The target was a Rap1a immunity protein domain-containing protein from Marinobacter, possibly one domain of it: MRFKFLAVFFTVVLLAPSFANADAEEILRQCKLAISDPEEIDRNPILAGIDIGFCFGYLRGVSDYATGTAFMADDQLNMVKSCRPERVDNKQLARIVVQFLEKNPSYHHLEQTTLVALALKQAFPCN

The starting design was a 63-residue minibinder: SLEEEAERLYEENKRLNEELSKEAAEIIKKLYKEFKENGVDPLAVIYFLEGMIEFLKEYKKSQ

Computed backbone of the complex, before any changes:
Amino acid sequence: MRFKFLAVFFTVVLLAPSFANADAEEILRQCKLAISDPEEIDRNPILAGIDIGFCFGYLRGVSDYATGTAFMADDQLNMVKSCRPERVDNKQLARIVVQFLEKNPSYHHLEQTTLVALALKQAFPCN
Amino acid sequence: SLEEEAERLYEENKRLNEELSKEAAEIIKKLYKEFKENGVDPLAVIYFLEGMIEFLKEYKKSQ
Repeated sequence: MRFKFLAVFFTVVLLAPSFANADAEEILRQCKLAISDPEEIDRNPILAGIDIGFCFGYLRGVSDYATGTAFMADDQLNMVKSCRPERVDNKQLARIVVQFLEKNPSYHHLEQTTLVALALKQAFPCN
Repeated sequence: SLEEEAERLYEENKRLNEELSKEAAEIIKKLYKEFKENGVDPLAVIYFLEGMIEFLKEYKKSQ
């Protein structure tokens, strides 16, 4: 009897959501929506637009910070530095981040900004 | 009466606009805070708005 109660308790604990993965899963969800065909959207387009806008705004914001700033000239900022070409659009940024996250599930416990910065550094390394 | 219906529609429109304004403000505040906490220029909210508009224009064309 005690072993059966422990098994049930252990199962419930394992089903509890992991807070460390929530940020990675949310940005992945939003950016996958952003690279889908617009005609395949099967929900309220305004609500979809909020998710997609967040993806584009967040990725562009991290990318501009990582490319164009040196006012945080310490070693930690050098690790997130990337050199995005001017002609890279929002959908290309989203595809890069989606591909990185899907290829690297072991990183999903990292903070969302760190994940995006790593994806951009891999895609657009500075010389 | 026509005047009563016009006033009802005006008050309903005003109420809906106030609700939308509160929801929009909450979204913008959340984005500003999230960008700031991650060391990103908080005015990246502009990029959010541009991306949303770009999508909605594409969606409209696909209909």

The site lay on the target's helices, where Ile41, Pro45, Ile46, Ile50, Ile52, Phe54 and Phe56 offered nonpolar surface. Glycines 49, 53, 57 and 61 left backbone exposed among them, and Asp42, Arg60, Asp64 and Asn90 supplied polar groups. All structures and binding effects described here were computed, not measured. Each mutant was compared with the baseline, the best design up to that point.

## Mutant 1: Y47S

Y47S removed a ring from the binder's helix 3. The starting design could not be placed reliably on the target, so Tyr47 had no known partners. With this substitution, predicted engagement was impaired. The mutant could not be placed either, leaving no structural explanation.

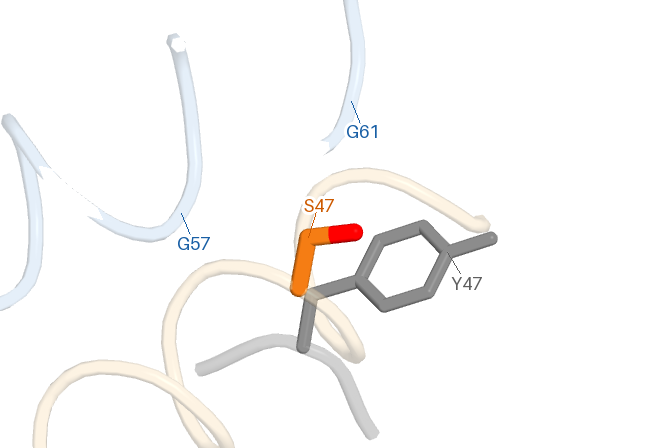
Y47S near target Gly57 and Gly61, with the old side chain gray, the new one orange and target residues blue. Here and below, any dashes link polar atoms that lie close in one sampled model; only those that persist from model to model count as bonds in the text.

## Mutant 2: L31T

L31T put a smaller, more polar residue in helix 2, where Leu31 likewise had no assignable contacts. Once it was in the sequence, predicted affinity was higher, and this became the baseline. A credible binding mode emerged, with Thr31 just grazing target Ile50, too faint a contact to explain the gain.

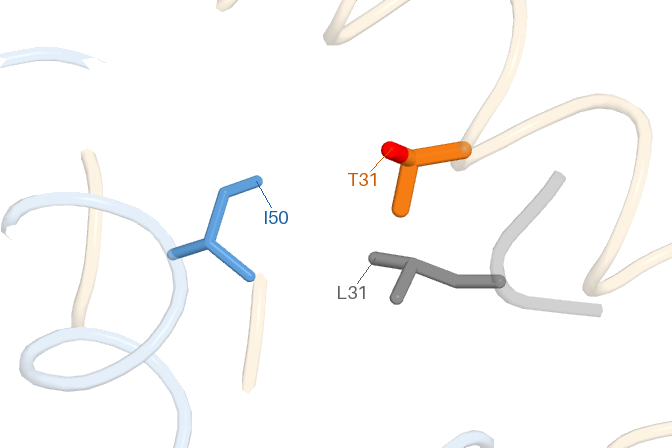
L31T beside target Ile50.

## Mutant 3: M52Y

Met52, in helix 3, lay against target Gly49 and Ile50. Owing to M52Y, the modelled complex strengthened, and the substitution was kept. The binder shifted, but Tyr52 had the same partners. A flat ring probably covered the exposed glycine backbone better than a flexible methionine did.

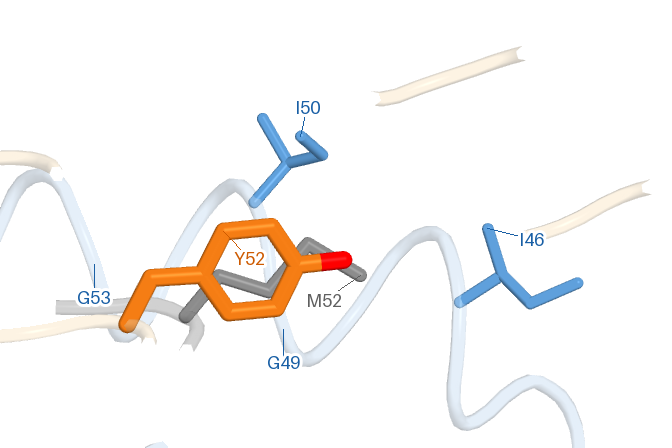
M52Y with target Ile46, Gly49, Ile50 and Gly53.

## Mutant 4: Y59L

Tyr59, farther along helix 3, rested on target Ile41 and Pro45 and hydrogen-bonded to Asp42. When the binder took on Y59L, its predicted engagement was severely impaired. It moved, leaving Leu59 against target Pro38 and Pro45, while binder Glu58 gained contact with Pro38 and a salt bridge to target Lys91. These apparently could not compensate for losing the Ile41 contact and the hydrogen bond.

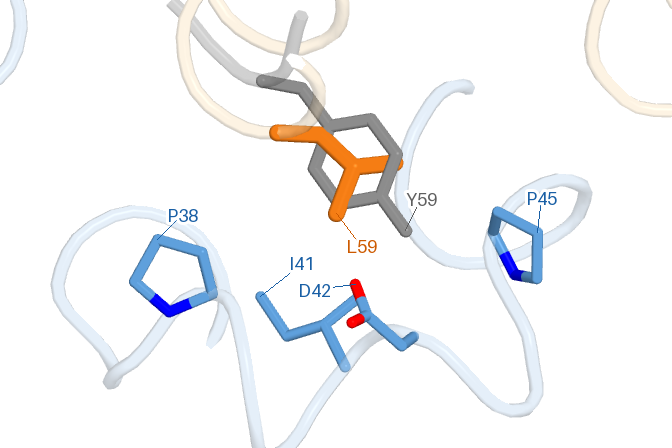
Y59L with target Pro38, Ile41, Asp42 and Pro45.

## Mutant 5: E54A

Glu54, in helix 3, touched target Phe56 and Asn90, hydrogen-bonding to the latter. With E54A in place, predicted affinity was much lower, and no dependable binding mode remained. Alanine has no side-chain group to bond with Asn90, so that link may have helped hold the helix in register.

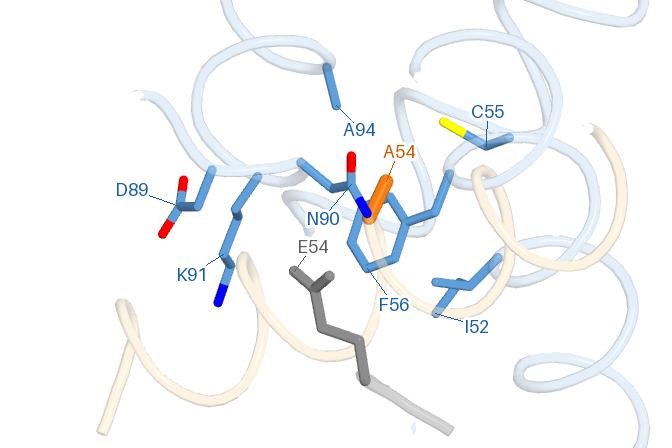
E54A near target Phe56, Asn90 and their neighbours.

## Mutant 6: F55V

The binder's next residue, Phe55, nestled among target Ile41, Gly49 and Ile52. F55V weakened the modelled complex greatly, and the binder's position became uncertain. Valine is nonpolar too, but presumably could not cover this patch as a broad ring did.

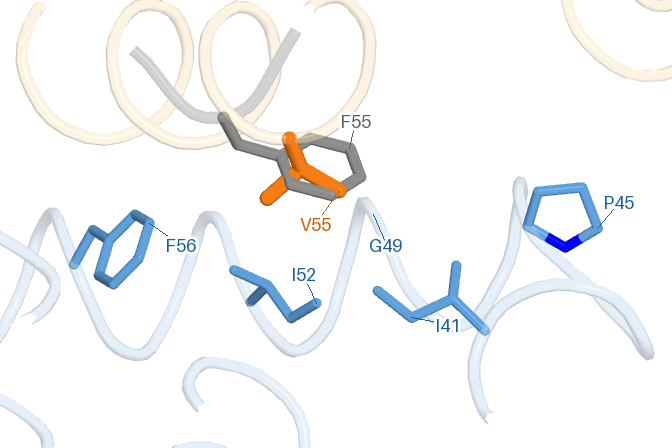
F55V with target Ile41, Pro45, Gly49, Ile52 and Phe56.

## Mutant 7: I27A

Ile27, in helix 2, leaned on target Ile46 and Ile50. When the binder took on I27A, its predicted engagement was enhanced, giving a new baseline. Ala27 only brushed those isoleucines, the binder shifted, and its Glu54 left target Phe56. Lost contact alone would not explain a gain, but less bulk may have let the helices settle more comfortably.

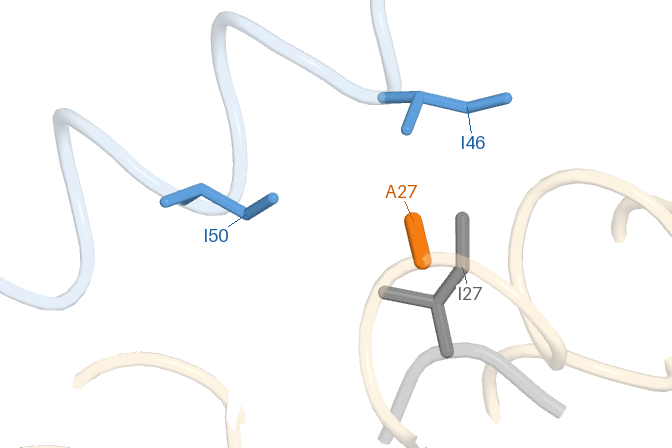
I27A facing target Ile46 and Ile50.

## Mutant 8: E23K

E23K reversed a charge in helix 2, where Glu23 made only glancing contact with target Ile46. Once it was in the sequence, predicted affinity was lower. The binder adopted a different orientation, with Lys23 skimming target Leu47 and Ile50. Neither residue had a charged partner, so the cause was unclear.

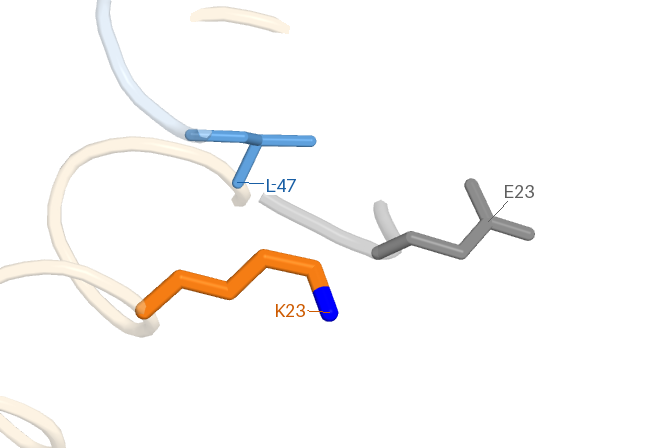
E23K near target Leu47.

## Mutant 9: Y59N

Y59N put a short amide in place of the tyrosine that covered target Ile41 and Pro45 and bonded to Asp42. Owing to this substitution, the modelled complex weakened sharply and lost its defined arrangement. Together with leucine, this suggested that neither nonpolar bulk nor hydrogen-bonding ability sufficed alone, whereas tyrosine offered both at the needed reach.

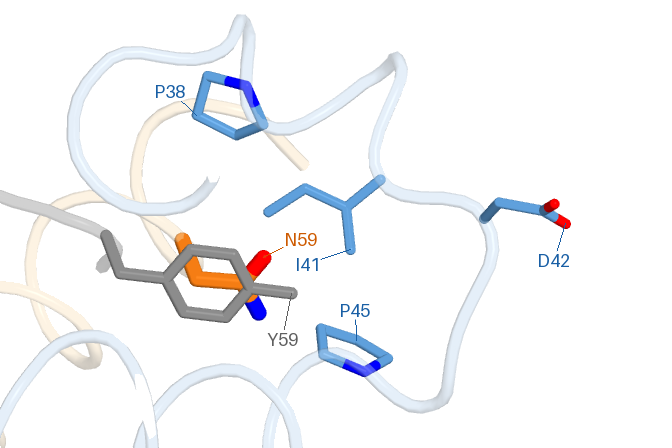
Y59N with target Pro38, Ile41, Asp42 and Pro45.

## Mutant 10: Y52Q

Tyr52 lay over target Gly49 and Ile50. With Y52Q, the binder's predicted engagement was badly impaired. Gln52 hydrogen-bonded to the Gly49 backbone and touched Gly53, but no longer met Ile50. The new bond seemed a poor trade for a ring covering nonpolar surface.

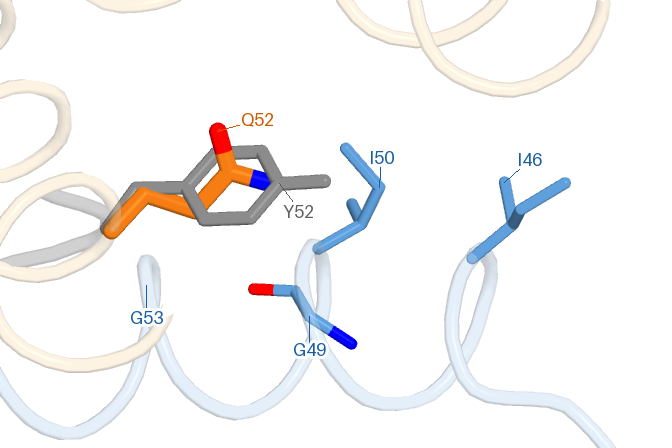
Y52Q with target Ile46, Gly49, Ile50 and Gly53.

## Mutant 11: Y47H

In the baseline, binder Tyr47 stretched along target Gly57, Arg60, Gly61 and Asp64, hydrogen-bonding to the aspartate. Once Y47H was in the sequence, predicted affinity was lower. His47 retained only Gly57, probably because its smaller ring could not span the distance to Asp64.

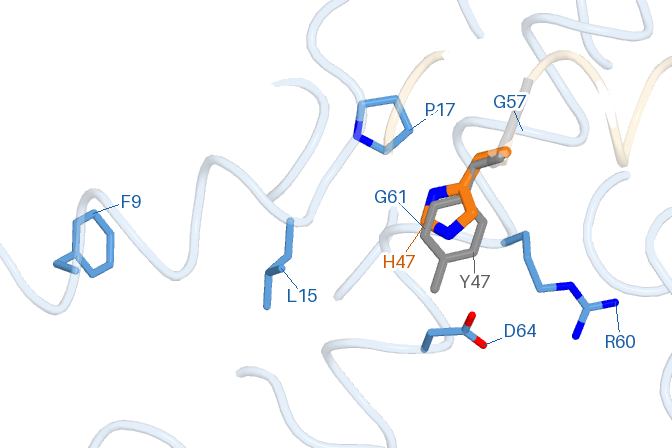
Y47H with target Gly57, Arg60, Gly61, Asp64 and nearby residues.

## Mutant 12: Y52W

Y52W enlarged the binder's ring over target Gly49 and Ile50. The modelled complex stayed about as strong as before, and the baseline kept tyrosine. Trp52 had the same partners, and binder Glu54 regained target Phe56. An aromatic face seemed to matter here, more than tyrosine's hydroxyl or any extra size.

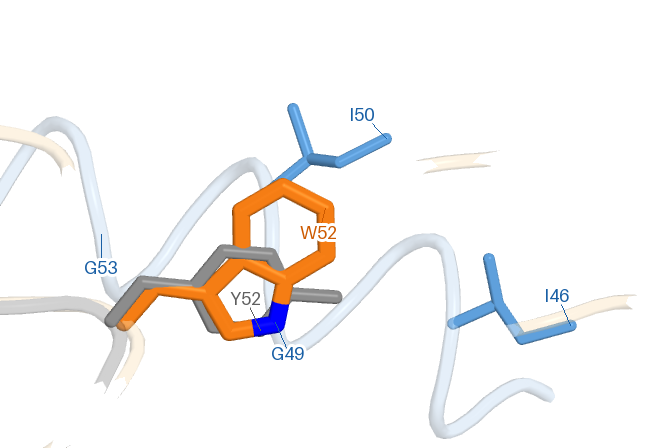
Y52W with target Ile46, Gly49, Ile50 and Gly53.

## Mutant 13: Y52E

Y52E replaced that same tyrosine, over target Gly49 and Ile50, with an acid. When the binder took it on, predicted engagement was greatly impaired. Glu52 kept only Gly49 and the binder slid, its Glu58 meeting target Pro38 while Tyr59 lost Ile41 and the bond to Asp42. A charge probably suited this nonpolar patch poorly, and the disturbance spread along the helix.

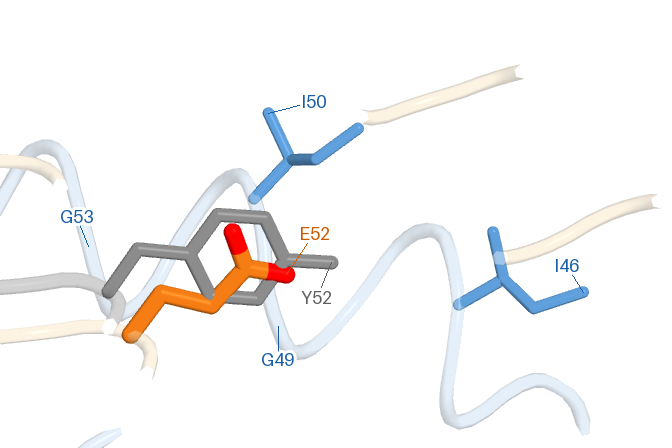
Y52E with target Ile46, Gly49, Ile50 and Gly53.

## Mutant 14: Y47S

Y47S recurred, now in a baseline where Tyr47 ran from target Gly57 to Asp64. With serine in place, predicted affinity was far lower, and the binder could not be located with confidence. Histidine had preserved some ring contact, whereas serine presumably gave up both the ring contact and the reach to Asp64.

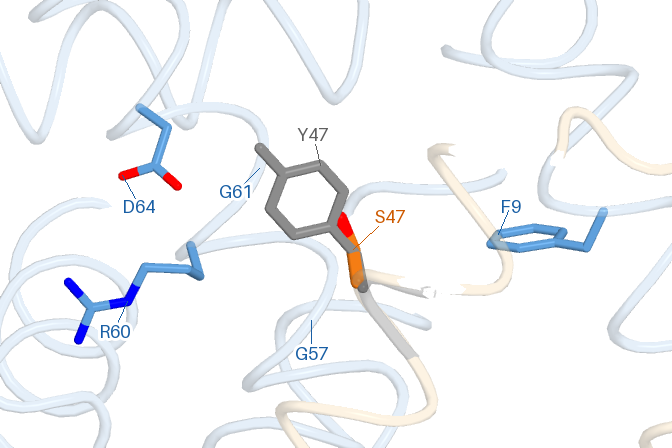
Y47S with target Phe9, Gly57, Arg60, Gly61 and Asp64.

## Mutant 15: F55G

F55G removed the side chain that sat among target Ile41, Gly49 and Ile52. Owing to this substitution, the modelled complex weakened drastically, with no trustworthy arrangement left. Glycine would leave the patch uncovered and might also have loosened helix 3.

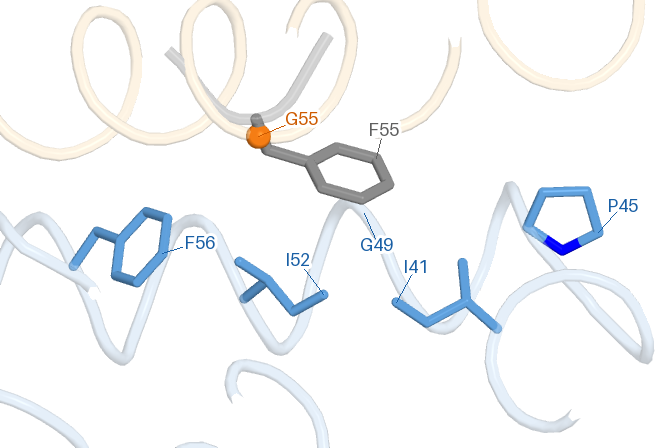
F55G with target Ile41, Pro45, Gly49, Ile52 and Phe56.

## Mutant 16: F55I

F55I offered a branched aliphatic side chain to the same target residues, Ile41, Gly49 and Ile52. The binder's predicted engagement was severely impaired, and its placement was again unresolved. Isoleucine is strongly hydrophobic, so the shortfall was more likely one of shape or size.

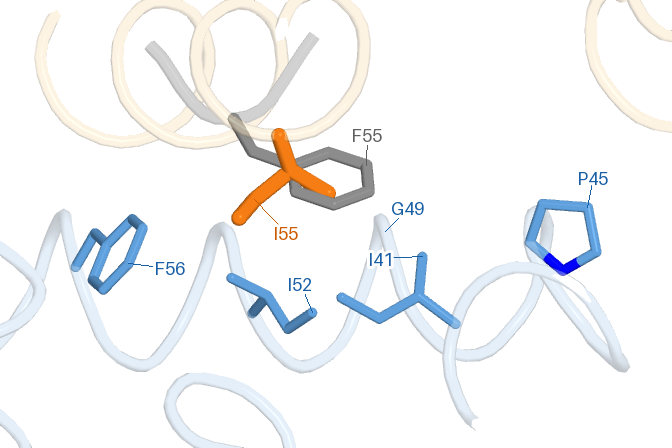
F55I with target Ile41, Pro45, Gly49, Ile52 and Phe56.

## Mutant 17: E54D

By this stage, binder Glu54 touched only target Asn90, to which it hydrogen-bonded. Once E54D was in the sequence, predicted affinity was higher, and the substitution was carried forward. Aspartate kept the bond without otherwise pressing against Asn90. Unlike alanine it preserved the carboxylate, and its shorter chain may have had less flexibility to lose on binding.

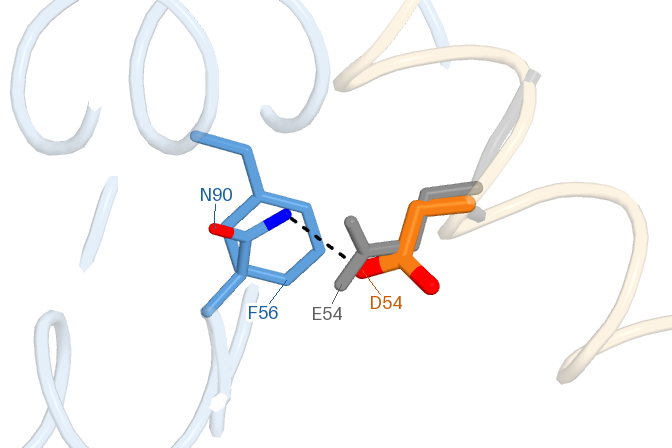
E54D with target Phe56 and Asn90.

## Mutant 18: F55M

Binder Phe55 now contacted target Phe56 as well as Ile41, Gly49 and Ile52. Owing to F55M, the modelled complex weakened greatly, and no reliable binding mode was found. Even a long, adaptable nonpolar chain could not stand in, which again pointed to the flat aromatic ring.

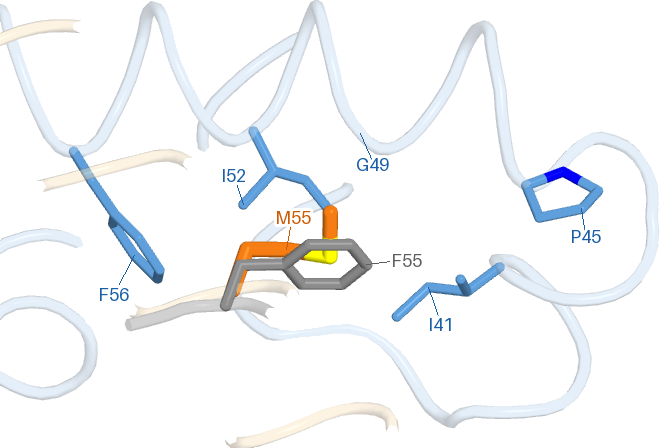
F55M with target Ile41, Pro45, Gly49, Ile52 and Phe56.

## What the target wanted

The best design carried I27A, L31T, M52Y and E54D. It was predicted to bind far better than the start, through a confidently modelled interface.

Its sequence was: SLEEEAERLYEENKRLNEELSKEAAEAIKKTYKEFKENGVDPLAVIYFLEGYIDFLKEYKKSQ

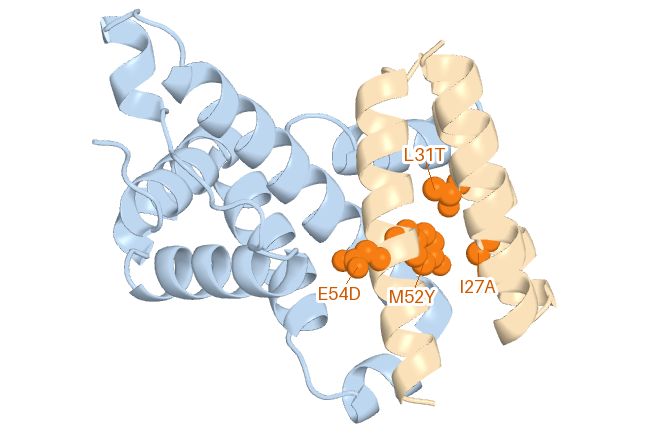
The whole final complex, with the target pale blue, the binder pale orange and side chains that differ from the start as orange spheres.

The predictions favored a row of aromatics on the binder's helix 3, laid along the target's glycine-rich surface and adjoining nonpolar side chains. Position 52 took tyrosine or tryptophan over Gly49 and Ile50, and position 55 preferred phenylalanine to everything tried against Ile41, Gly49, Ile52 and Phe56. Tyr47 and Tyr59 flanked these, each combining ring contact with a hydrogen bond to a target aspartate, Asp64 and Asp42 respectively. Position 54 favored a carboxylate directed at Asn90, preferably aspartate.

On helix 2, the smaller Ala27 and Thr31 were preferred, for less certain reasons. Binder Ala24 met target Ile46, Phe35 met Phe54, and Phe48 met Ile50, Gly53 and Phe54, but these positions were never varied.

The predictions argued against shrinking the ring at 47, removing the rings at 47, 55 or 59, putting glutamine or glutamate at 52, and using alanine at 54 or lysine at 23. Where a ring was lost, a new hydrogen bond or salt bridge did not make up for it.